An exposed helical surface poses a chemical problem: its hydrophobic side chains lie among charged ones, and covering the former risks stripping water from the latter. Here the surface belonged to a gammaproteobacterial HPt (histidine-containing phosphotransfer) domain-containing protein, and the binder was an antibody Fv. All structures and outcomes were computed, not measured.

Target sequence: MVVHLDALQLKELKEVLEDEFRVLVETYLQDAVLRLGLMRKAYSEGDNDAGRQAAHSLKGASANLGANQLSALCEKVEHNAKAGNLSGCEELIGQVEAEFGHVKRELTQMIA

Starting design: VH: EVQLQQSGPELVKPGASVKMSCKASGYTFTDFTMHWVKQKPGQGLEWIGYIVPENGETKYNEKFKGKATLTSDKSSSTAYMELSSLTSEDSAVYYCARLSVFRYWGQGTLVTVSA VL: DIVMTQSPATLSVTPGDRVSLSCRASQSVFNSLHWYRQKSHESPRLLIKYALFRNSGIPSRFSGSGSGSDFTLSINSVEPEDVGVYYCQNTLYNTITFGSGTKLEIK

Modelled complex:
């Protein structure tokens, strides 16, 4: 079974943040779209450091929300960019984008 | 109102074990993790670990593996911590706290290890 | 392990002063940083959660700022009741570390 979001982690986050949970989720989703765009731009320009930074940021934000598979994919992009191999990451970036689609759908349902 | 009521102070000898409790009320005990924190007199806070009461899963700070054992009892809404092979370094106040962001703390259990 | 470094170790102030307490992480913790105050002989009290959000019941003179690896707790007008030790806490990846604390004293 593919788990896109950690249910316990999200339940605890929701309990801690109360009314601010919606704000955190909305900010995360908006920032994630931005980071994915930066990751694609870095890929097209061969800018490994920009790609590394975008992947690093999305990795951490996703982990905080219990999006562990998305975080793990971002870590792979980050590792490749550190090694100067962002140019080889087109398929991996596509996987990041697809997993974000799942995460976005589930989070949007939680705050509907 | 969420409340975490801890067991009373313990005076124990080196080499012994002690088991303390944290009784939860005001929420569904199995919904959230329970954490434990150590504070030696006049010193800072050290995280010991947590237990997930729903299924009994635990995670420990490496420093406390082999020292602390976390358990819980769903039927009494109580979390437990046992400390083994006590030394003077184990003399401290021990807190339970709900969730990883500690909005709710127990009042602390003082453990004094004395020869 | 992520090491949390707080500075200064002790801060002596006059009531009404604006103060800032620093917490630095050895690596990015993103927004998984929380602040507590502990008064003598009491359990710690949560002040700020996720770097920016005041916990319910916390006076508006307390505010948090920062992200990544550098964080600040600000008190815009210190009151005598604010005496205590302030701790930052990292919770990233469900592994908890605390800073060593900043003691706030009134002159």
């Amino acid at each position: 079974m593919v788990v896109h979001l950690d249910a316990l982690q999200l339940k605890e986050l929701k309990e801690v943040l109360e009314d601010e949970f919606r704000v955190l989720v909305e900010t995360y989703l908006q920032d994630a779209v931005l980071r994915l765009g930066l990751m694609r731009k870095a890929y097209s320009e061969g800018d490994n450091d920009a790609g590394r930074q975008a992947a690093h940021s999305l990795k951490g934000a996703s982990a905080n929300l219990g999006a562990n598979q998305l975080s793990a994919l971002c870590e792979k992009v980050e590792h490749n960019a550190k090694a100067g191999n962002l140019s080889g990451c087109e398929e991996l970036i596509g996987q990041v984008e697809a997993e974000f689609g799942h995460v976005k759908r589930e989070l949007t349902q939680m705050i509907a | 109102e969420v409340q975490l009521q801890q067991s009373g102070p313990e005076l124990v000898k080196p080499g012994a074990s002690v088991k303390m409790s944290c009784k939860a009320s005001g929420y569904t005990f199995t919904d959230f993790t329970m954490h434990w924190v150590k504070q030696k007199p006049g010193q800072g806070l050290e995280w010991i670990g947590y237990i997930v009461p729903e299924n009994g899963e635990t995670k420990y700070n490496e420093k406390f593996k082999g020292k602390a054992t976390l358990t819980s009892d769903k039927s009494s809404s109580t979390a437990y911590m046992e400390l083994s092979s006590l030394t003077s370094e184990d003399s401290a106040v021990y807190y339970c706290a709900r969730l990883s962001v500690f909005r709710y703390w127990g009042q602390g259990t003082l453990v004094t290890v004395s020869a | 392990d992520i090491v949390m470094t707080q500075s200064p170790a002790t801060l002596s102030v006059t009531p009404g002063d604006r103060v800032s307490l620093s917490c630095r992480a050895s690596q990015s913790v993103f927004n998984s940083l929380h602040w507590y105050r502990q008064k003598s002989h009491e359990s710690p009290r949560l002040l700020i959660k996720y770097a920016l959000f005041r916990n319910s019941g916390i006076p508006s003179r307390f505010s948090g700022s920062g992200s990544g690896s550098d964080f600040t707790l600000s008190i815009n007008s210190v009151e005598p009741e604010d005496v205590g030790v302030y701790y930052c806490q990292n919770t990233l990846y469900n592994t908890i570390t605390f800073g060593s604390g900043t003691k706030l004293e009134i002159k």

Numbering runs sequentially along each chain. Binder residues are marked heavy or light, and unmarked residues belong to the target. Each trial was built on, and compared with, the best design so far, called the working design.

The first trial, heavy R98S, replaced an arginine that lay against E15 and formed a salt bridge with it. The change probably left the binder holding the target just as tightly, and it was not kept. Serine made no steady contact, but heavy S100 gained hydrogen bonds to E12, which may have compensated.

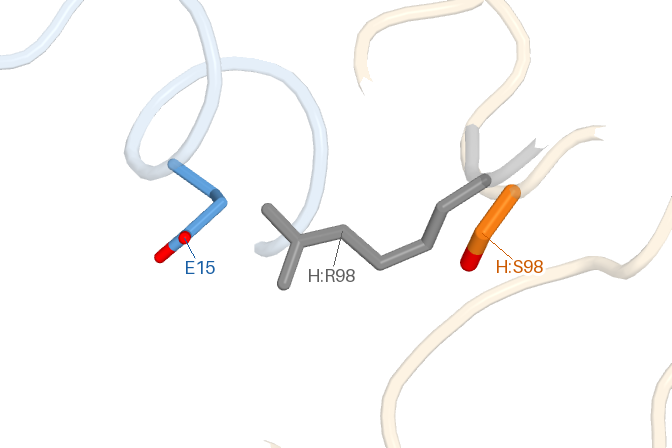
Heavy R98S beside E15, with the old side chain gray, the new one orange and target residues blue. Only one of the repeated predictions is pictured each time, with dashes for its possible hydrogen bonds; the text goes by what most predictions agree on, which may be fewer bonds.

Next came heavy V52I, R98F and L99E, where valine had touched L8, arginine E15, and leucine E12 and E15. Swapped into the working design, they impaired predicted binding. Isoleucine still met L8, but phenylalanine lost the salt bridge and glutamate brought negative charge close to E15. Repulsion was plausible, though not isolated.

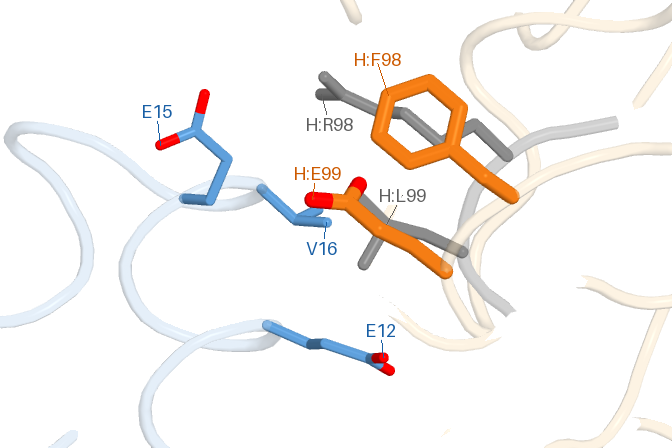
Heavy L99E and R98F with E12, E15 and V16.

Heavy S100L and R103K were combined with light S32A. Heavy S100 had grazed E12, heavy R103 had bonded to E18 and the E15 backbone, and light S32 had hydrogen-bonded to N64. For this variant, binding probably improved, and it became the working design. Lysine kept the E18 salt bridge, while leucine and alanine only brushed E12 and N64. These contacts did not explain the gain.

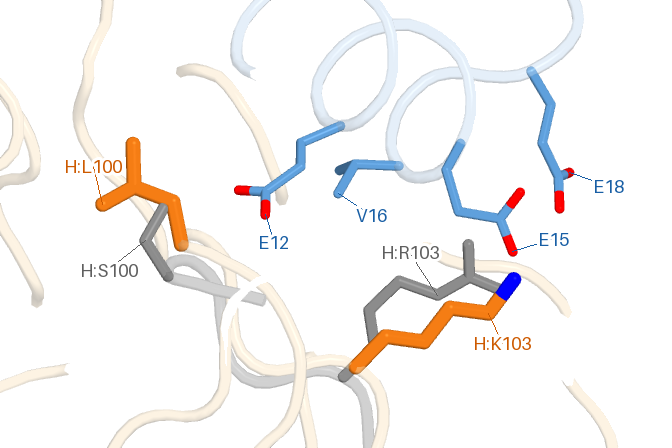
Heavy R103K and S100L with E12, E15, V16 and E18.

Heavy F32 rested against K11, E12 and E15, heavy L99 against E12, E15 and V16, and light F30 against S57 and G60. With heavy F32V, heavy L99Y and light F30H, the predicted consequence was much worse binding. The complex could not be modelled reliably, so the cause stayed unresolved.

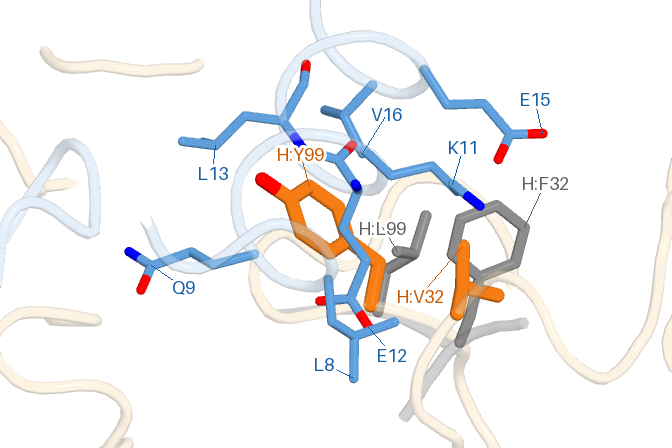
Heavy L99Y and F32V near K11, E12, E15 and V16.

Light N31T replaced an asparagine hydrogen-bonded to N64. Against the working design, its predicted binding was judged about equivalent, and it was set aside. Threonine only skimmed L24 and N64, suggesting that this hydrogen bond was dispensable here.

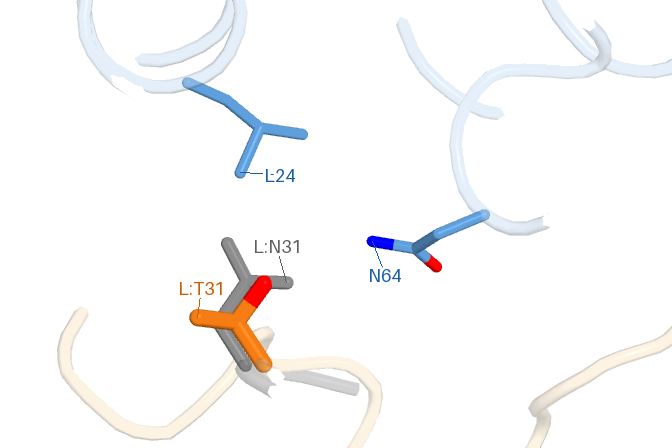
Light N31T with L24 and N64.

Light Y50F removed the hydroxyl from a ring lying against L13 and L17. This probably left binding about as tight, and tyrosine stayed. Phenylalanine covered the same leucines, so the hydroxyl apparently contributed little.

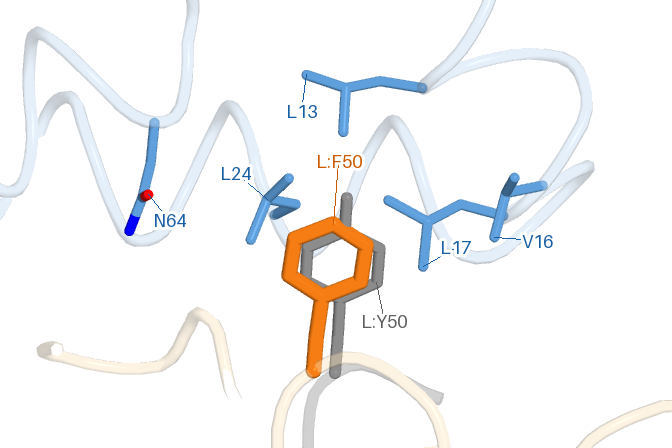
Light Y50F near L13, V16 and L17.

Heavy L99A was tried with light N31T and N94K. The leucine had touched E12, E15 and V16, light N31 had bonded to N64, and light N94 had grazed Q9. The changes boosted predicted binding and were all carried forward. Alanine touched only E12, threonine bonded to N64, and lysine lay along Q9 and formed a salt bridge with D6. That new charge pair may have helped, but it was never tested alone.

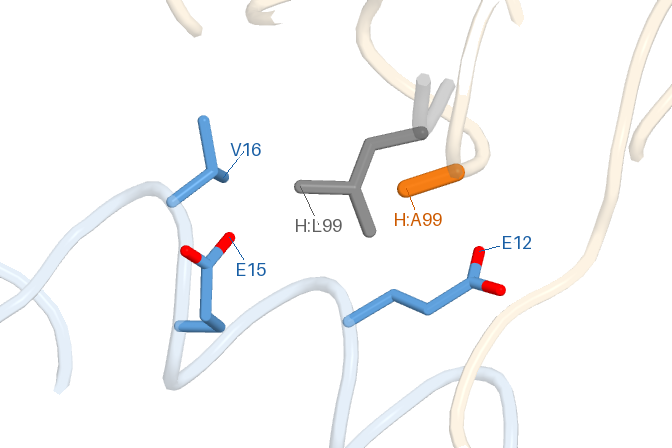
Heavy L99A with E12, E15 and V16.

Heavy E57D shortened an acidic side chain that had no steady target contact. Binding probably persisted about unchanged, and glutamate stayed. Aspartate made no steady contact either, which would explain the indifference.

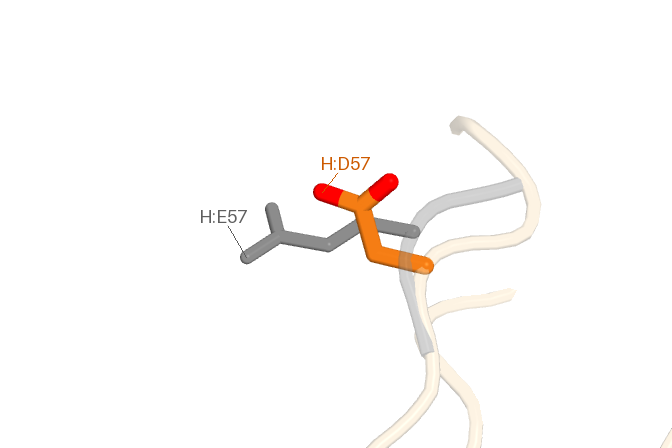
Heavy E57D, with no target residue close enough to draw.

Heavy D31N, T33W and Y104R altered a salt-bridge partner of K11, a threonine touching L8 and hydrogen-bonding to E12, and a tyrosine brushing E15. Predicted binding worsened greatly, and no dependable model of the complex emerged. Tryptophan may have crowded the threonine's space, but any of the changes could have contributed.

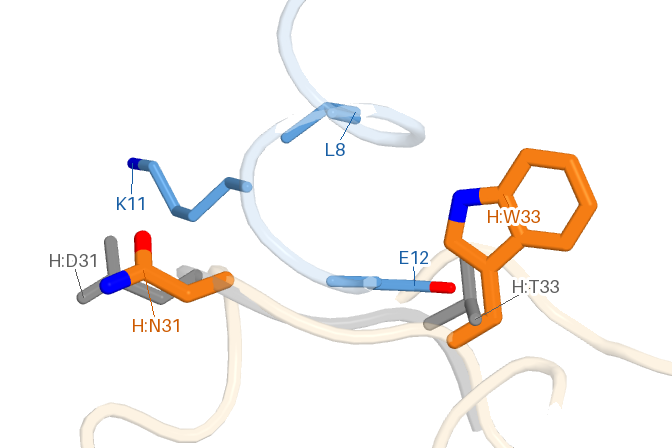
Heavy T33W and D31N with L8, K11 and E12.

Heavy F32H exchanged the ring lying across K11, E12 and E15. Its predicted binding was judged far worse. Histidine reached only E12. Charged side chains have nonpolar stems, and the smaller, more polar ring probably covered them poorly.

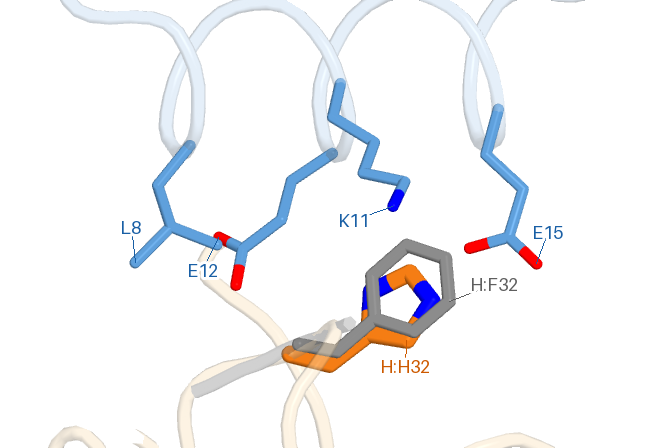
Heavy F32H with L8, K11, E12 and E15.

Light F30I, A32D and F53Y changed residues that respectively touched S57 and G60, grazed N64, and covered L17 and E20. Together they probably left the binder holding on far less tightly. Isoleucine kept only G60, and tyrosine preserved its predecessor's contacts. Aspartate bonded to N64 while light T31 lost its own bond there, so the new charge may have disturbed the loop.

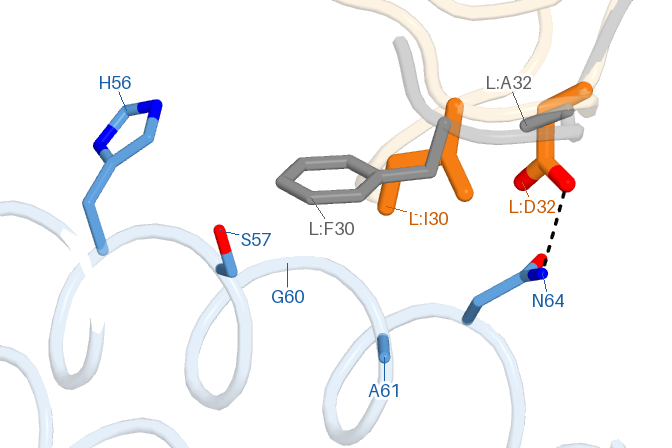
Light F30I and A32D near S57, G60 and N64.

Heavy R98L replaced the arginine paired with E15. In the working design, it impaired predicted binding. Leucine made no steady contact, although heavy Y104 gained a hydrogen bond to E15. Since serine had been tolerated earlier, the lost salt bridge was an incomplete explanation: leucine may have fitted poorly, or the altered loop may have compensated less well.

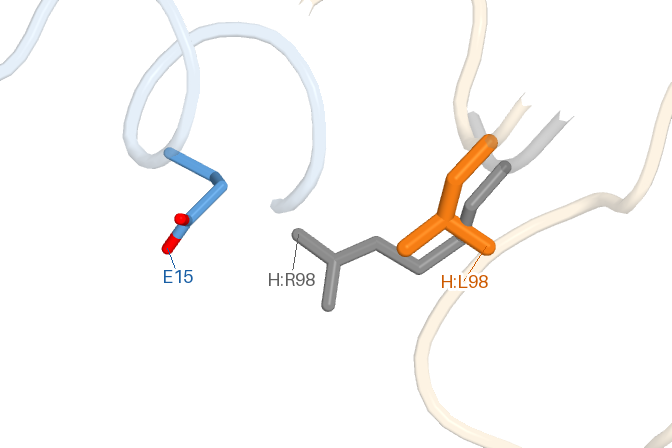
Heavy R98L beside E15.

Heavy D31V, heavy K103M and light K49I replaced residues that bonded to K11, E18 and the V16 backbone, respectively. Binding probably deteriorated sharply. The replacements still touched K11, V16 and L17 between them, but those polar bonds vanished. Nonpolar contact apparently could not stand in for them as a group.

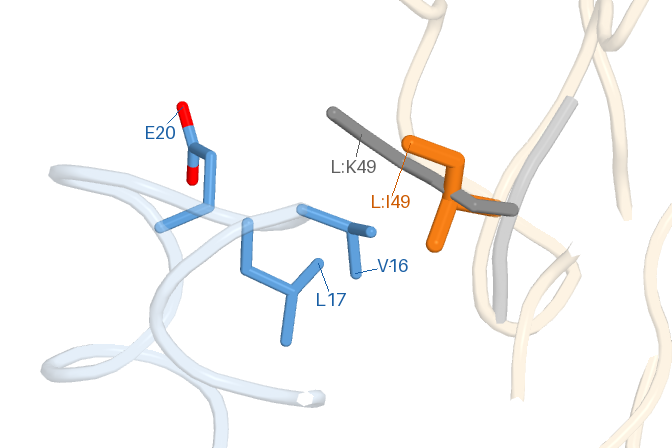
Light K49I with V16, L17 and E20.

Heavy F32L and T33A came with light F53L. The old residues had covered K11, E12 and E15; touched L8 and bonded to E12; and covered L17 and E20. In the prediction, binding worsened greatly. Heavy L32 lost E15, light L53 lost L17, and heavy A33 kept only the backbone hydrogen bond to E12. The smaller side chains probably left the interface underfilled.

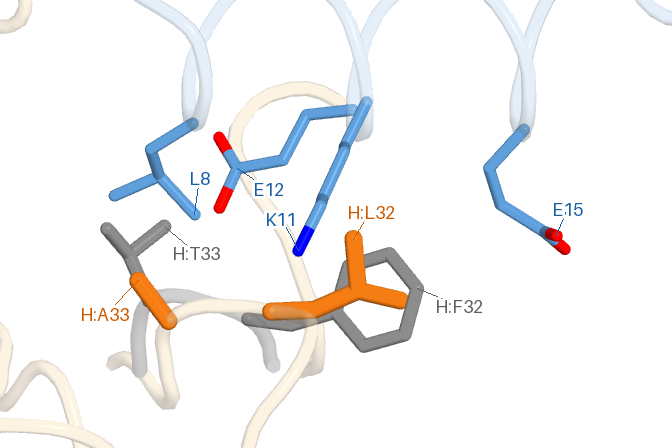
Heavy F32L and T33A with L8, K11, E12 and E15.

Light F30D replaced the ring against S57 and G60. Its predicted binding was judged better, and it joined the working design. Aspartate touched A61 and hydrogen-bonded to N64, while light L92 gained contact with A63. A short hydrogen-bond acceptor, perhaps with slight resettling of the loops, seemed to suit this patch better than a ring.

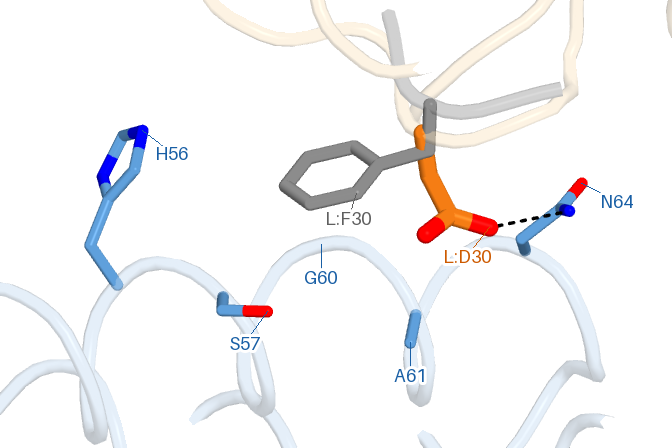
Light F30D near S57, G60, A61 and N64.

Heavy F32M was another change to the ring over K11, E12 and E15. It probably left binding about as tight, and phenylalanine stayed. Methionine preserved those contacts, though heavy K103 lost touch with V16. Together with the histidine result, this suggested that nonpolar reach mattered more than aromaticity.

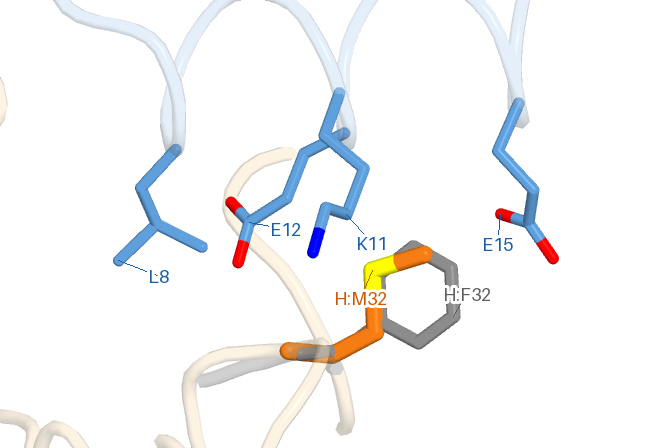
Heavy F32M with L8, K11, E12 and E15.

Heavy V101L was combined with light D30T and A32Y. Valine had touched V16, aspartate had met A61 and N64, and alanine had grazed N64. The changes severely impaired predicted binding, leaving the binder's placement uncertain. Added bulk or the loss of aspartate could have been responsible.

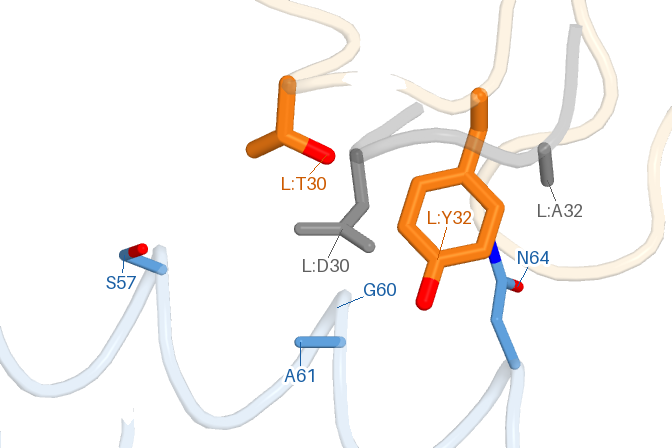
Light D30T and A32Y with S57, G60, A61 and N64.

Heavy T33M and R98I were tried with light L92M. Threonine had engaged L8 and E12, arginine E15, and leucine G60, A63 and N64. Binding probably deteriorated steeply. Heavy M33 lost the side-chain bond to E12, isoleucine made no steady contact, light M92 kept only G60, and light T31 lost its bond to N64. Heavy K103 picked up E15, apparently too little to offset these losses.

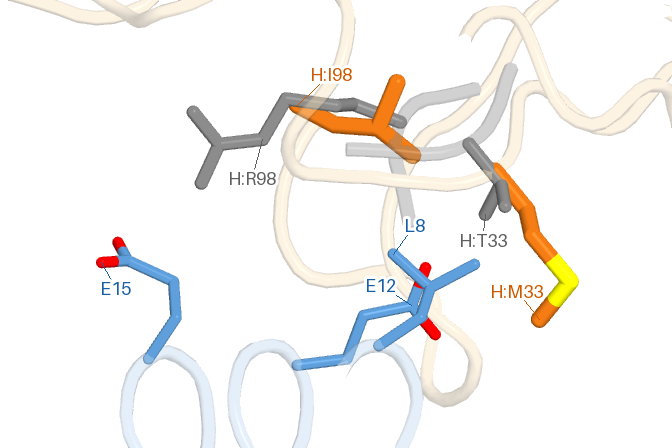
Heavy T33M and R98I with L8, E12 and E15.

The best design overall carried heavy L99A, S100L and R103K with light F30D, N31T, S32A and N94K. It was predicted to bind far better than the starting design, with a confidently modelled interface.

Final design: VH: EVQLQQSGPELVKPGASVKMSCKASGYTFTDFTMHWVKQKPGQGLEWIGYIVPENGETKYNEKFKGKATLTSDKSSSTAYMELSSLTSEDSAVYYCARALVFKYWGQGTLVTVSA VL: DIVMTQSPATLSVTPGDRVSLSCRASQSVDTALHWYRQKSHESPRLLIKYALFRNSGIPSRFSGSGSGSDFTLSINSVEPEDVGVYYCQNTLYKTITFGSGTKLEIK

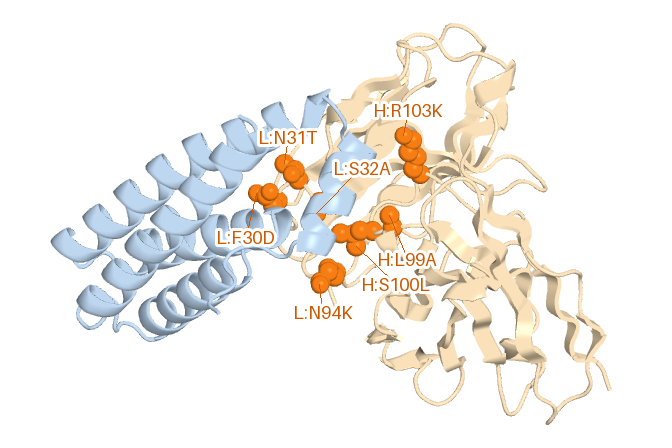
The final complex, with the target pale blue, the binder pale orange and side chains that differ from the start as orange spheres.

For this target, the predictions favored nonpolar cover bordered by well-placed polar partners. Heavy position 32 needed phenylalanine or methionine to span K11, E12 and E15, with heavy T33 beside it bonding to E12. Heavy V101 and light K49, Y50 and F53 covered the patch formed by L13, V16 and L17, and phenylalanine served equally at light position 50. Around N64, the favored arrangement was a short acceptor at light position 30, with light T31, a small light A32 and light L92 nearby. Charges were matched by heavy D31 to K11, heavy R98 to E15, heavy K103 to E18 and light K94 to D6.

The predictions argued most directly against histidine at heavy position 32 and leucine at heavy position 98. More tentatively, because these changes came in groups, they discouraged placing an acid near E15, replacing heavy T33, putting a bulky or charged residue at light position 32, and trading charged partners for hydrophobic ones.